# Reading a nanobody interface with ribonuclease H

The target is ribonuclease H from Idiomarina loihiensis: MSNSKTVHLYTDGSCLGNPGPGGYGAVLEYGKHHKELSQGYRLTTNNRMEMLATIAGLRELKRSCHVILTTDSQYVKQGVEQWMHRWKQNGWRTSARKAVKNKDLWQQLDEEVNRHKVEWKWIKGHSGHKQNERCDELARDAATREPMLEDEGFGGE

The starting binder is a nanobody (VHH) of 116 residues: EVQLVESGGGQVETGGSLRLSCQASGSTSPLRLMAWFRQRPGKEREFVATIFFKRGSITYGSSVKGRFTISRDNAKSTVYLQMNSLKPEDTAVYYCYAVEGEPISWGQGTQVTVSS

The predicted pose of the binder on its target:
């Protein structure tokens, strides 16, 4: 019998200019417990912030959990539902034999997803979801607040 | 609501320099940051540079790093964009941007034209 806890994870990313300064927001809830995560990055993209939100949220959980993960990211949805199965089988390459864009974060996401039992809930952006609105607020604030980290996998120098 | 006024735009030859200014007024609380964005013909608005007011952190877009310098005048709510080694690709409307908190403010823009 699994003794997993059920956790609700809500995520969002934001970026000024895309590429530009960005941030992510995440909200973790289980039972009566509530935790918020956010972080700003000096130069990044919206898609990378959406991915980092999910990675950071899952990484916060130190034990295997059942995670109900809610996001409005179409990019994350397409990767999870369509692209990653193929990429894992073909060495993370596109059909044009180029390295998969954002490979570094896709590999980190795969690692974190495999640590947990993740149930994905895809929502439409701006749909009035309270916790996702909070994540958007956290992400937007983080994109305009110090301290900022470097997104080491974005573009190199 | 913060009012932003850009100035210093104009026409310059390739390899030349221009200095843009943006003065903020009407702020009811300390500004968090000011930034420059630009919109090149037929393109989406893109990030150029930002400066945070509390710690002074600065970030540049990849296409301008090493050529442009953002700075501020602490005695005034004014930021500058020194643009050196200008290229025709830098031709754009340059917009000032400021964050006070929830109210986000944009300037009306100033045209920069770099001739070959």
């Amino acid at each position: 019998m699994s003794n997993s806890k059920t956790v609700h994870l809500y995520t969002d990313g934001s970026c000024l200019g895309n590429p530009g300064p960005g941030g992510y927001g995440a909200v973790l809830e289980y039972g009566k417990h509530h935790k918020e995560l956010s972080q700003g990055y000096r130069l990044t993209t919206n898609n990378r912030m959406e991915m980092l939100a999910t990675i950071a949220g899952l990484r916060e959980l130190k034990r295997s959990c059942h995670v109900i993960l809610t996001t409005d990211s179409q990019y994350v949805k397409q990767g999870v539902e369509q692209w990653m199965h193929r990429w894992k089988q073909n060495g993370w390459r596109t059909s044009a034999r180029k390295a998969v864009k954002n490979k570094d974060l896709w590999q980190q996401l795969d690692e974190e997803v495999n640590r947990h039992k993740v149930e994905w809930k895809w929502i439409k952006g701006h749909s009035g979801h309270k916790q996702n609105e909070r994540c958007d607020e956290l992400a937007r604030d983080a994109a305009t607040r110090e301290p900022m980290l470097e997104d080491e996998g974005f573009g190199g120098e | 609501e913060v009012q932003l006024v850009e100035s210093g735009g104009g026409q310059v030859e390739t390899g030349g320099s221009l200095r843009l200014s943006c003065q903020a007024s009407g702020s009811t609380s300390p500004l968090r940051l000011m930034a420059w964005f630009r919109q090149r013909p037929g393109k989406e608005r893109e990030f150029v540079a930002t400066i945070f007011f509390k710690r002074g952190s600065i970030t540049y877009g990849s296409s301008v790093k090493g050529r442009f310098t953002i700075s501020r005048d602490n005695a005034k709510s004014t930021v500058y964009l020194q643009m050196n080694s200008l290229k025709p690709e830098d031709t754009a409307v340059y917009y000032c941007y400021a964050v006070e908190g929830e109210p986000i403010s944009w300037g009306q823009g100033t045209q920069v034209t770099v001739s070959s």

The site on the target includes helix residues Asp141 and Thr144, along with loop residues Leu16, Gly17, Pro19 to Pro21, Arg42, Leu43, Arg145, Glu146 and Met148. The nanobody meets it with its complementarity-determining regions (CDRs) and framework. Numbering is sequential along each chain rather than following an antibody scheme.

All structures and outcomes here are computed predictions, untested by experiment. Each trial mutates the working design, meaning the best binder so far, and is compared with it.

## The CDR2 region

Q: Binder Ile58 grazes target Arg42, and binder Thr59 rests against it. What is the predicted effect on complex formation of mutating both isoleucine 58 and threonine 59 to histidine?

A: Complex formation is predicted to be strongly disfavoured, so the starting design stays. His59 still meets target Arg42, but His58 makes no lasting contact, the pose shifts, and binder Arg55 loses its hold on target Glu146. The bulky rings may displace CDR2, though neither can be blamed alone.

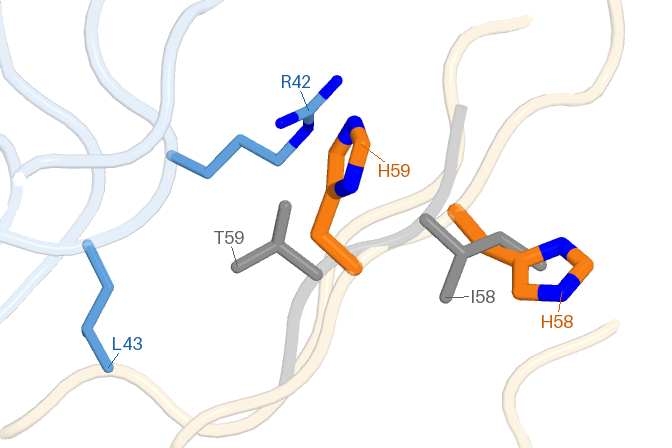
Isoleucine 58 and threonine 59 to histidine near target Arg42 and Leu43, with old side chains gray, new ones orange and target residues blue. In every panel, a dashed line is a polar contact in that particular model; the text goes by what most predictions agree on, which may be fewer bonds.

Q: Binder Lys54 only brushes target Glu146. Does lysine 54 to serine disrupt the modelled association?

A: No, association is predicted to be promoted, and Ser54 enters the working design. Its backbone hydrogen-bonds to target Glu146, and binder Arg55 gains contact with target Pro147, although binder Phe52 loses target Arg145. A shorter side chain may let the loop settle closer.

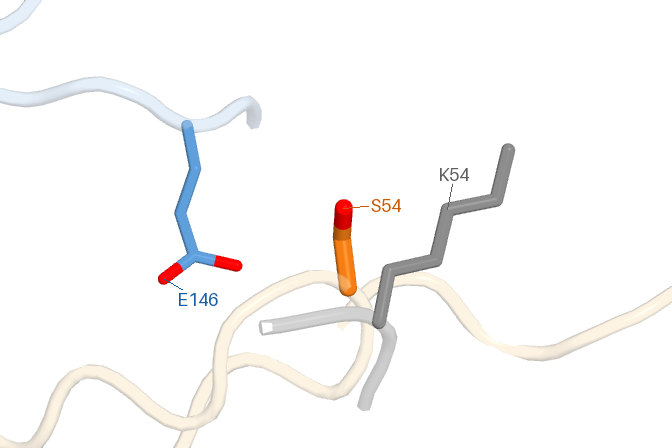
Lysine 54 to serine, beside target Glu146.

## CDR1

Q: Binder Leu33 lies against target Thr144. Does the leucine 33 to phenylalanine variant gain or lose predicted affinity?

A: Neither; predicted affinity is about conserved, and Leu33 stays. The ring keeps target Thr144 and reaches target Leu16, but the backbone hydrogen bonds from binder Ser54 and Arg55 to target Glu146 disappear. Gains and losses may cancel.

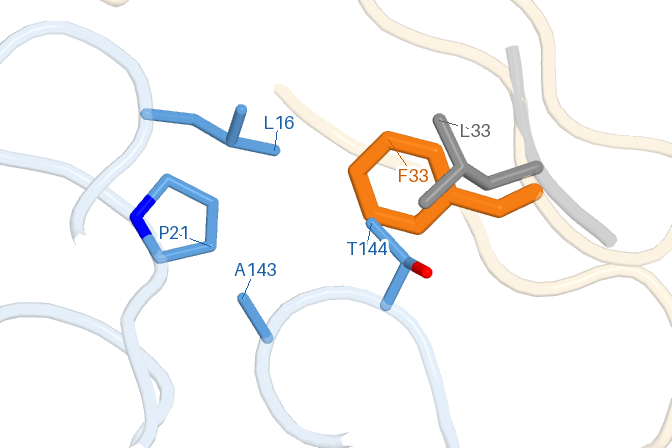
Leucine 33 to phenylalanine, among target Leu16, Pro21, Ala143 and Thr144.

Q: Binder Ser29 has no consistent contact with the target. In the computational model, does serine 29 to phenylalanine tighten or loosen the complex?

A: Neither; the modelled complex is essentially unchanged, and Ser29 is retained. Phe29 also finds no partner, so its extra hydrophobic surface probably goes unused.

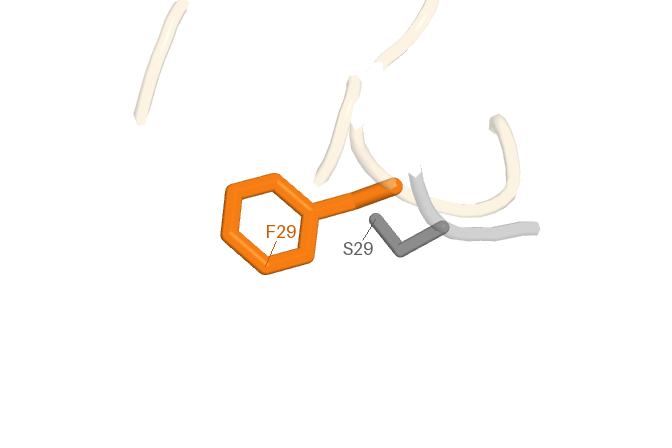
Serine 29 to phenylalanine, with no target residue near enough to draw.

## CDR2 and the loop around target Glu146

Q: Binder Arg55 lies against target Glu146 and Pro147, with a backbone hydrogen bond to the glutamate, while binder Thr59 touches target Arg42. How does arginine 55 to isoleucine with threonine 59 to glutamine stack up against the working design?

A: It falls far behind in predicted binding and is dropped. Ile55 still touches target Glu146 and Gln59 adds target Leu43, but the backbone hydrogen bonds from binder positions 54, 55 and 57 to that glutamate vanish. Losing them is a plausible cause, although the two mutations cannot be separated.

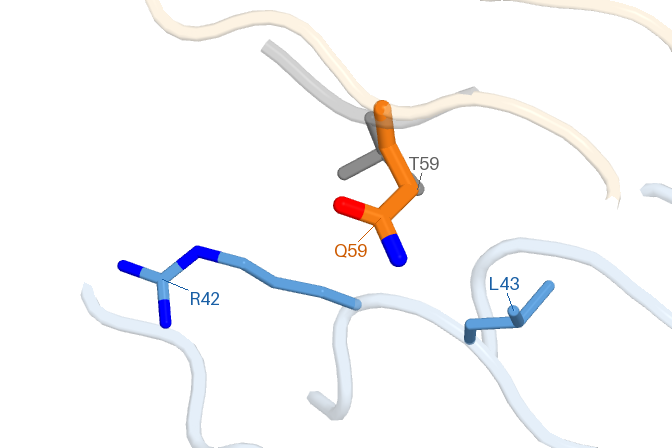
Threonine 59 to glutamine, near target Arg42 and Leu43.

Q: Binder Ser57 sits against target Glu146, hydrogen-bonding through its backbone and side chain. Predict the outcome of serine 57 to tyrosine on complex formation.

A: Complex formation is predicted to be disfavoured, and Ser57 stays. Tyr57 lies against target Glu146 and Met148 without the serine's hydrogen bonds, and binder Arg55 loses target Pro147. Although binder Ser54 gains a hydrogen bond to the glutamate, the large ring seems to suit this polar spot less well.

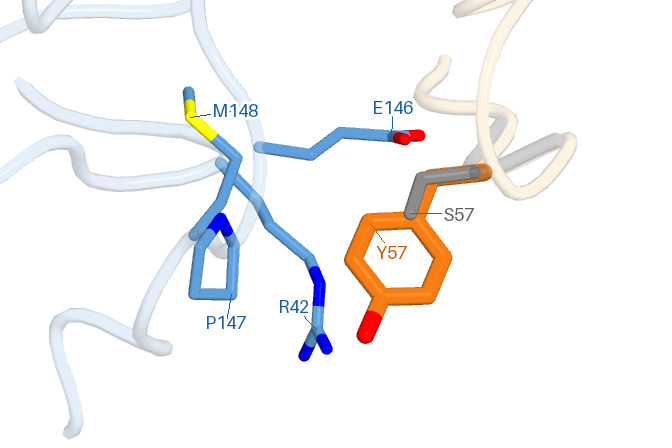
Serine 57 to tyrosine, with target Arg42, Glu146, Pro147 and Met148.

Q: Binder Arg55 still contacts target Glu146 and Pro147. Does arginine 55 to serine, on its own, disrupt the modelled association?

A: No, the model has association promoted, and Ser55 is carried forward. Its hydroxyl hydrogen-bonds to target Glu146, while binder Ser54 and Ser57 give up their bonds to that residue. Binder Ser57 now bonds to target Arg42, binder Phe52 regains target Arg145, and binder Arg32 adds a bond to the backbone of target Thr144.

The arginine had formed no salt bridge with the glutamate despite their opposite charges. A compact hydrogen-bond donor may serve better here and let its neighbours reseat.

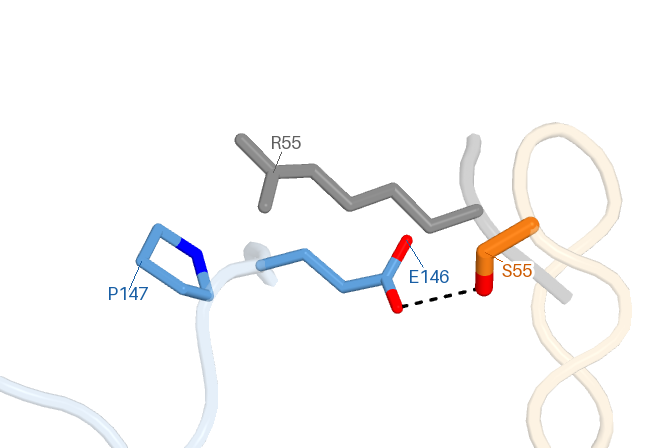
Arginine 55 to serine, beside target Glu146 and Pro147.

## CDR1 and the helix at target Thr144

Q: With Ser55 in place, binder Leu33 still rests on target Thr144. Does leucine 33 to phenylalanine now gain or lose predicted affinity?

A: Neither; expected affinity is about the same, so Leu33 remains. The ring again reaches target Leu16, this time with no losses elsewhere, which suggests that the added contact is worth little.

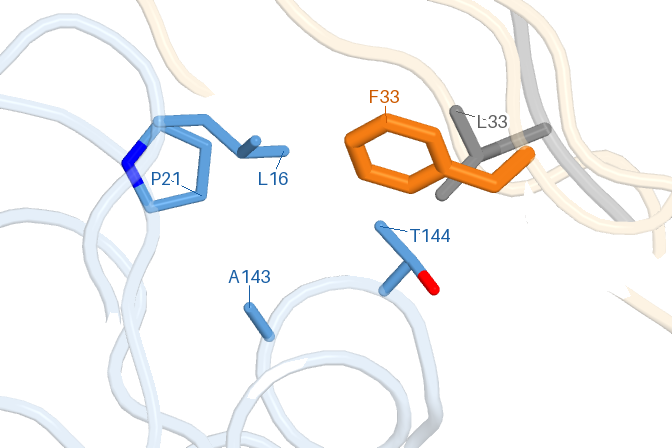
Leucine 33 to phenylalanine, shown with target Leu16, Pro21, Ala143 and Thr144.

Q: Binder Arg32 forms a salt bridge with target Asp141, hydrogen-bonds to target Thr144 and lies against the like-charged target Arg145. Binder Leu33 also touches that threonine. In the model, does arginine 32 to aspartate with leucine 33 to serine tighten or loosen the complex?

A: It loosens the modelled complex greatly, and neither mutation is kept. Asp32 forms a salt bridge with target Arg145, but the arginine's bonds are gone, Ser33 hardly reaches target Thr144, and the pose shifts. The new charge pair apparently cannot replace what the two original residues supplied.

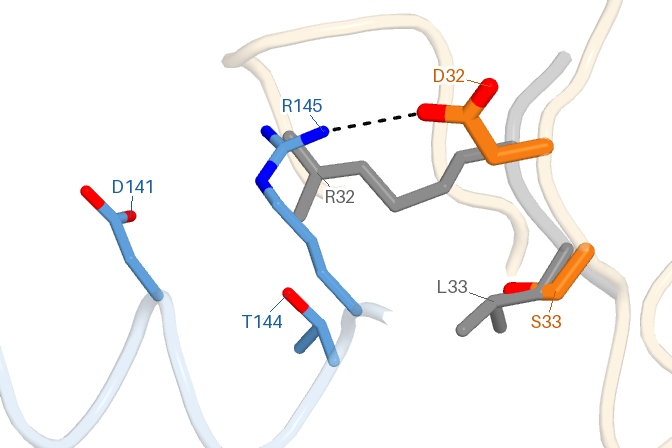
Arginine 32 to aspartate and leucine 33 to serine, facing target Asp141, Thr144 and Arg145.

## The margins in CDR3 and CDR2

Q: Binder Pro103 and Ile104 in CDR3 make no lasting target contact. How does proline 103 to serine with isoleucine 104 to serine compare with the working design?

A: It comes out ahead in predicted binding, and both serines join the working design. Neither makes steady contact with the target, so the contacts do not explain the gain. A change in CDR3 shape or flexibility is possible, and neither mutation can be credited alone.

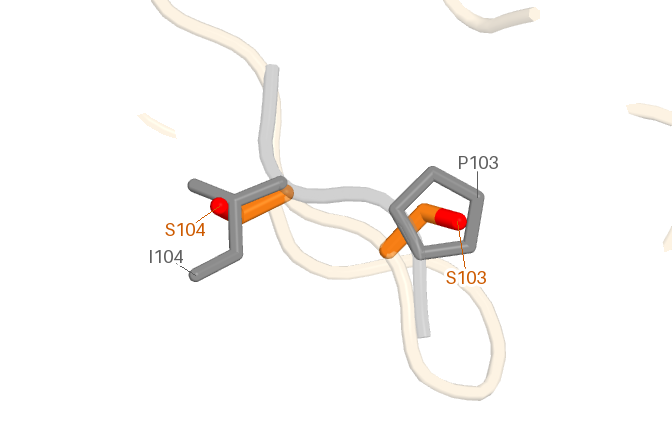
Proline 103 and isoleucine 104 to serine, with no target residue close enough to show.

Q: Binder Ile58 now has no stable target contact. What does isoleucine 58 to threonine do to predicted complex formation?

A: It is predicted to leave complex formation about unaffected, and Ile58 stays. Thr58 merely grazes target Arg42, probably too lightly for the change in polarity to matter.

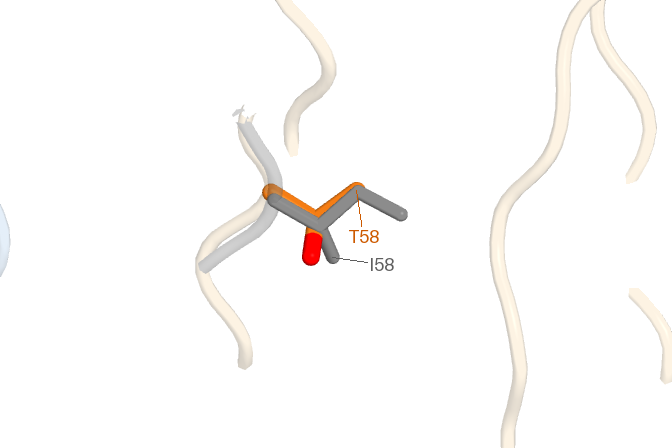
Isoleucine 58 to threonine, with no target residue within drawing range.

## The face spanning target Asp141 to Glu146

Q: Binder Leu33 leans on target Thr144. Does leucine 33 to tyrosine disrupt the modelled association?

A: Yes, association is predicted to suffer, and the leucine is kept. Tyr33 touches target Thr144 but lacks the contact that phenylalanine made with target Leu16. Since phenylalanine was tolerated, the likely difficulty is the added hydroxyl, which finds no hydrogen-bond partner on the target.

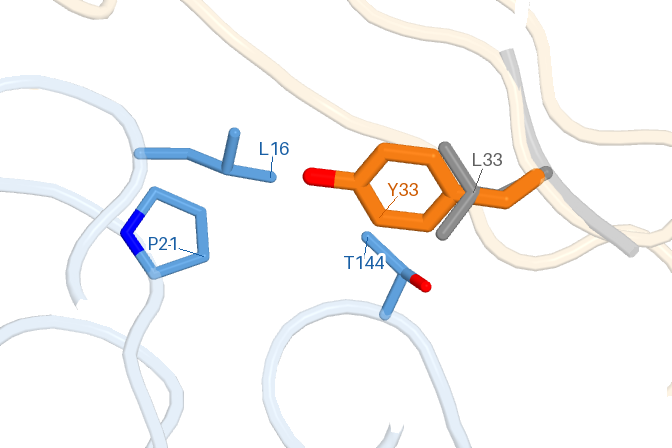
Leucine 33 to tyrosine, near target Leu16, Pro21 and Thr144.

Q: Binder Arg32 bonds to target Asp141 and Thr144 while sitting beside target Arg145. Does the arginine 32 to leucine variant gain or lose predicted affinity?

A: It loses a great deal of predicted affinity and is set aside. Leu32 still touches target Arg145, and the backbone of binder Gly101 gains a hydrogen bond to that residue, but the salt bridge and hydrogen bonds at position 32 disappear. This single mutation suggests that those bonds far outweigh any repulsion between the arginines.

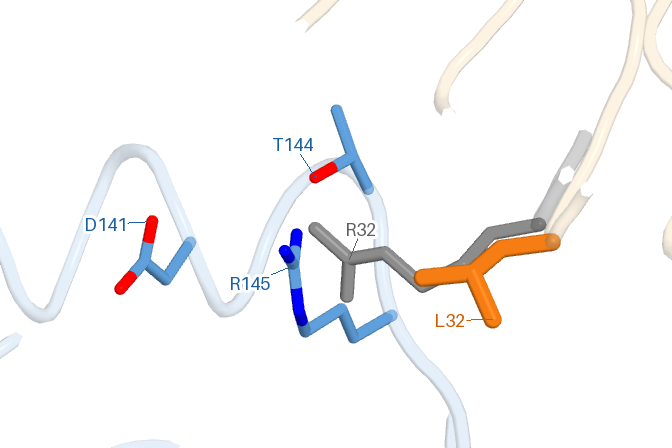
Arginine 32 to leucine, opposite target Asp141, Thr144 and Arg145.

Q: Binder Ser55 hydrogen-bonds to target Glu146. In the model, does serine 55 to aspartate tighten or loosen the complex?

A: It loosens the modelled complex sharply, so Ser55 stays. Asp55 places a negative charge beside the glutamate, and repulsion in place of a hydrogen bond is the likely cause. Binder Ser57 picks up a bond to target Glu146, while binder Phe52 loses target Arg145.

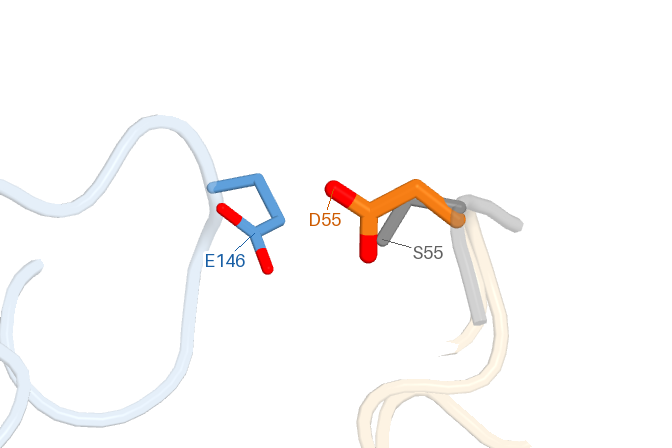
Serine 55 to aspartate, next to target Glu146.

## Contacts across the three CDRs

Q: Binder Thr59 touches target Arg42, and binder Tyr97 in CDR3 rests on target Leu16. How does threonine 59 to alanine with tyrosine 97 to aspartate stack up against the working design?

A: It trails in predicted binding and is not adopted. Ala59 keeps its contact, but Asp97 scarcely reaches target Leu16, and binder Phe52 slides from target Thr144 and Arg145 toward target Pro21. A short, charged side chain is probably a poor partner for leucine, though the alanine may contribute too.

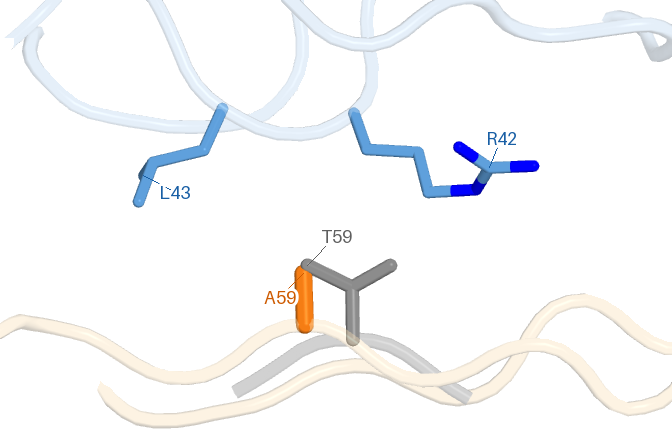
Threonine 59 to alanine, beside target Arg42 and Leu43.

Q: Binder Glu102 in CDR3 just brushes target Arg145. Predict the outcome of glutamate 102 to glycine on complex formation.

A: Complex formation is predicted to be essentially unaffected, and Glu102 remains. Gly102 has no steady target contact, suggesting that the glutamate's glancing approach contributes little.

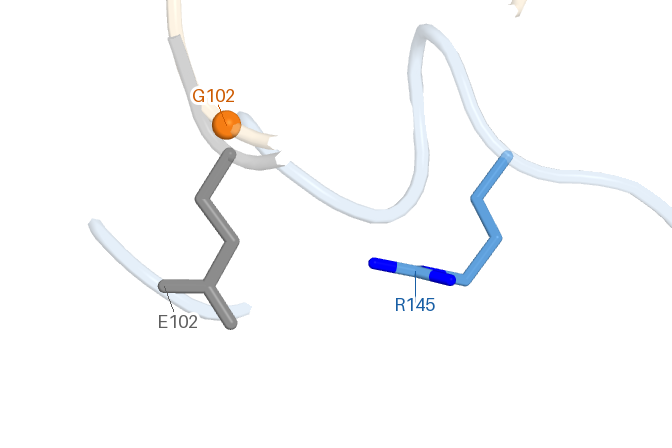
Glutamate 102 to glycine, near target Arg145.

Q: Binder Phe52 in CDR2 lies across target Thr144, Arg145, Glu146 and Met148. Does phenylalanine 52 to glutamate disrupt the modelled association?

A: Yes, association is predicted to be severely disrupted, and Phe52 stays. The variant cannot be placed reliably on the target, so its contacts are unknown. Removing a broad nonpolar ring and introducing a negative charge near target Glu146 could both be responsible.

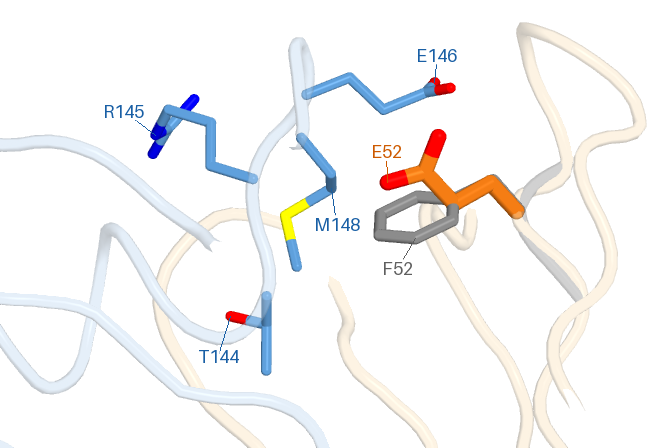
Phenylalanine 52 to glutamate, with the variant overlaid on the earlier design's pose beside target Thr144, Arg145, Glu146 and Met148.

Q: Binder Leu33 contacts target Thr144, while binder Ile58 has no steady partner. Does combining leucine 33 to phenylalanine with isoleucine 58 to threonine gain or lose predicted affinity?

A: Neither; predicted affinity is roughly conserved, and the working design stands. Phe33 adds target Leu16 as binder Tyr97 loses it, and Thr58 brushes target Arg42. The ring may simply trade one contact for another.

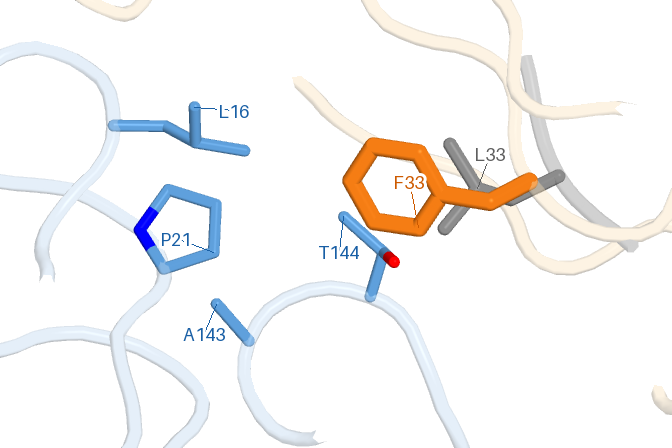
Leucine 33 to phenylalanine, with target Leu16, Pro21, Ala143 and Thr144 around it.

## What this target wants from a binder

The best design overall carries lysine 54, arginine 55, proline 103 and isoleucine 104 each mutated to serine: EVQLVESGGGQVETGGSLRLSCQASGSTSPLRLMAWFRQRPGKEREFVATIFFSSGSITYGSSVKGRFTISRDNAKSTVYLQMNSLKPEDTAVYYCYAVEGESSSWGQGTQVTVSS

It is predicted to bind far better than the starting nanobody, and its interface is modelled with confidence.

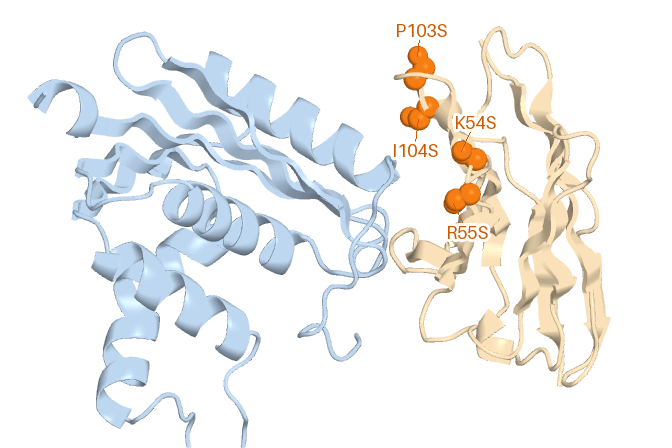
The whole final complex, with the target pale blue, the binder pale orange and the side chains that differ from the start as orange spheres.

The predictions favour an arginine at binder position 32, bonding to target Asp141 and Thr144, and a phenylalanine at 52, covering target Thr144 to Glu146 and Met148. Near target Glu146 they favour small, neutral, polar side chains, with serine at binder positions 54, 55 and 57. Position 33 suits a nonpolar residue, either leucine or phenylalanine. Serines at 103 and 104 are favoured as a pair, for reasons the contacts leave open.

Binder Tyr97 on target Leu16 and binder Thr59 on target Arg42 seem worth keeping, though each was changed only alongside another residue. Binder Phe37 meets target Leu16 and Gly17, binder Phe47 meets target Gly20, Pro21 and Leu43, and binder Val99 meets target Thr144. These nonpolar side chains complete the interface, but their importance is untested.

The predictions argue against acidic residues at binder positions 52 and 55, tyrosine at 33 or 57, and giving up the bonds of Arg32. They also offer little reward for adding bulk where the target is out of reach.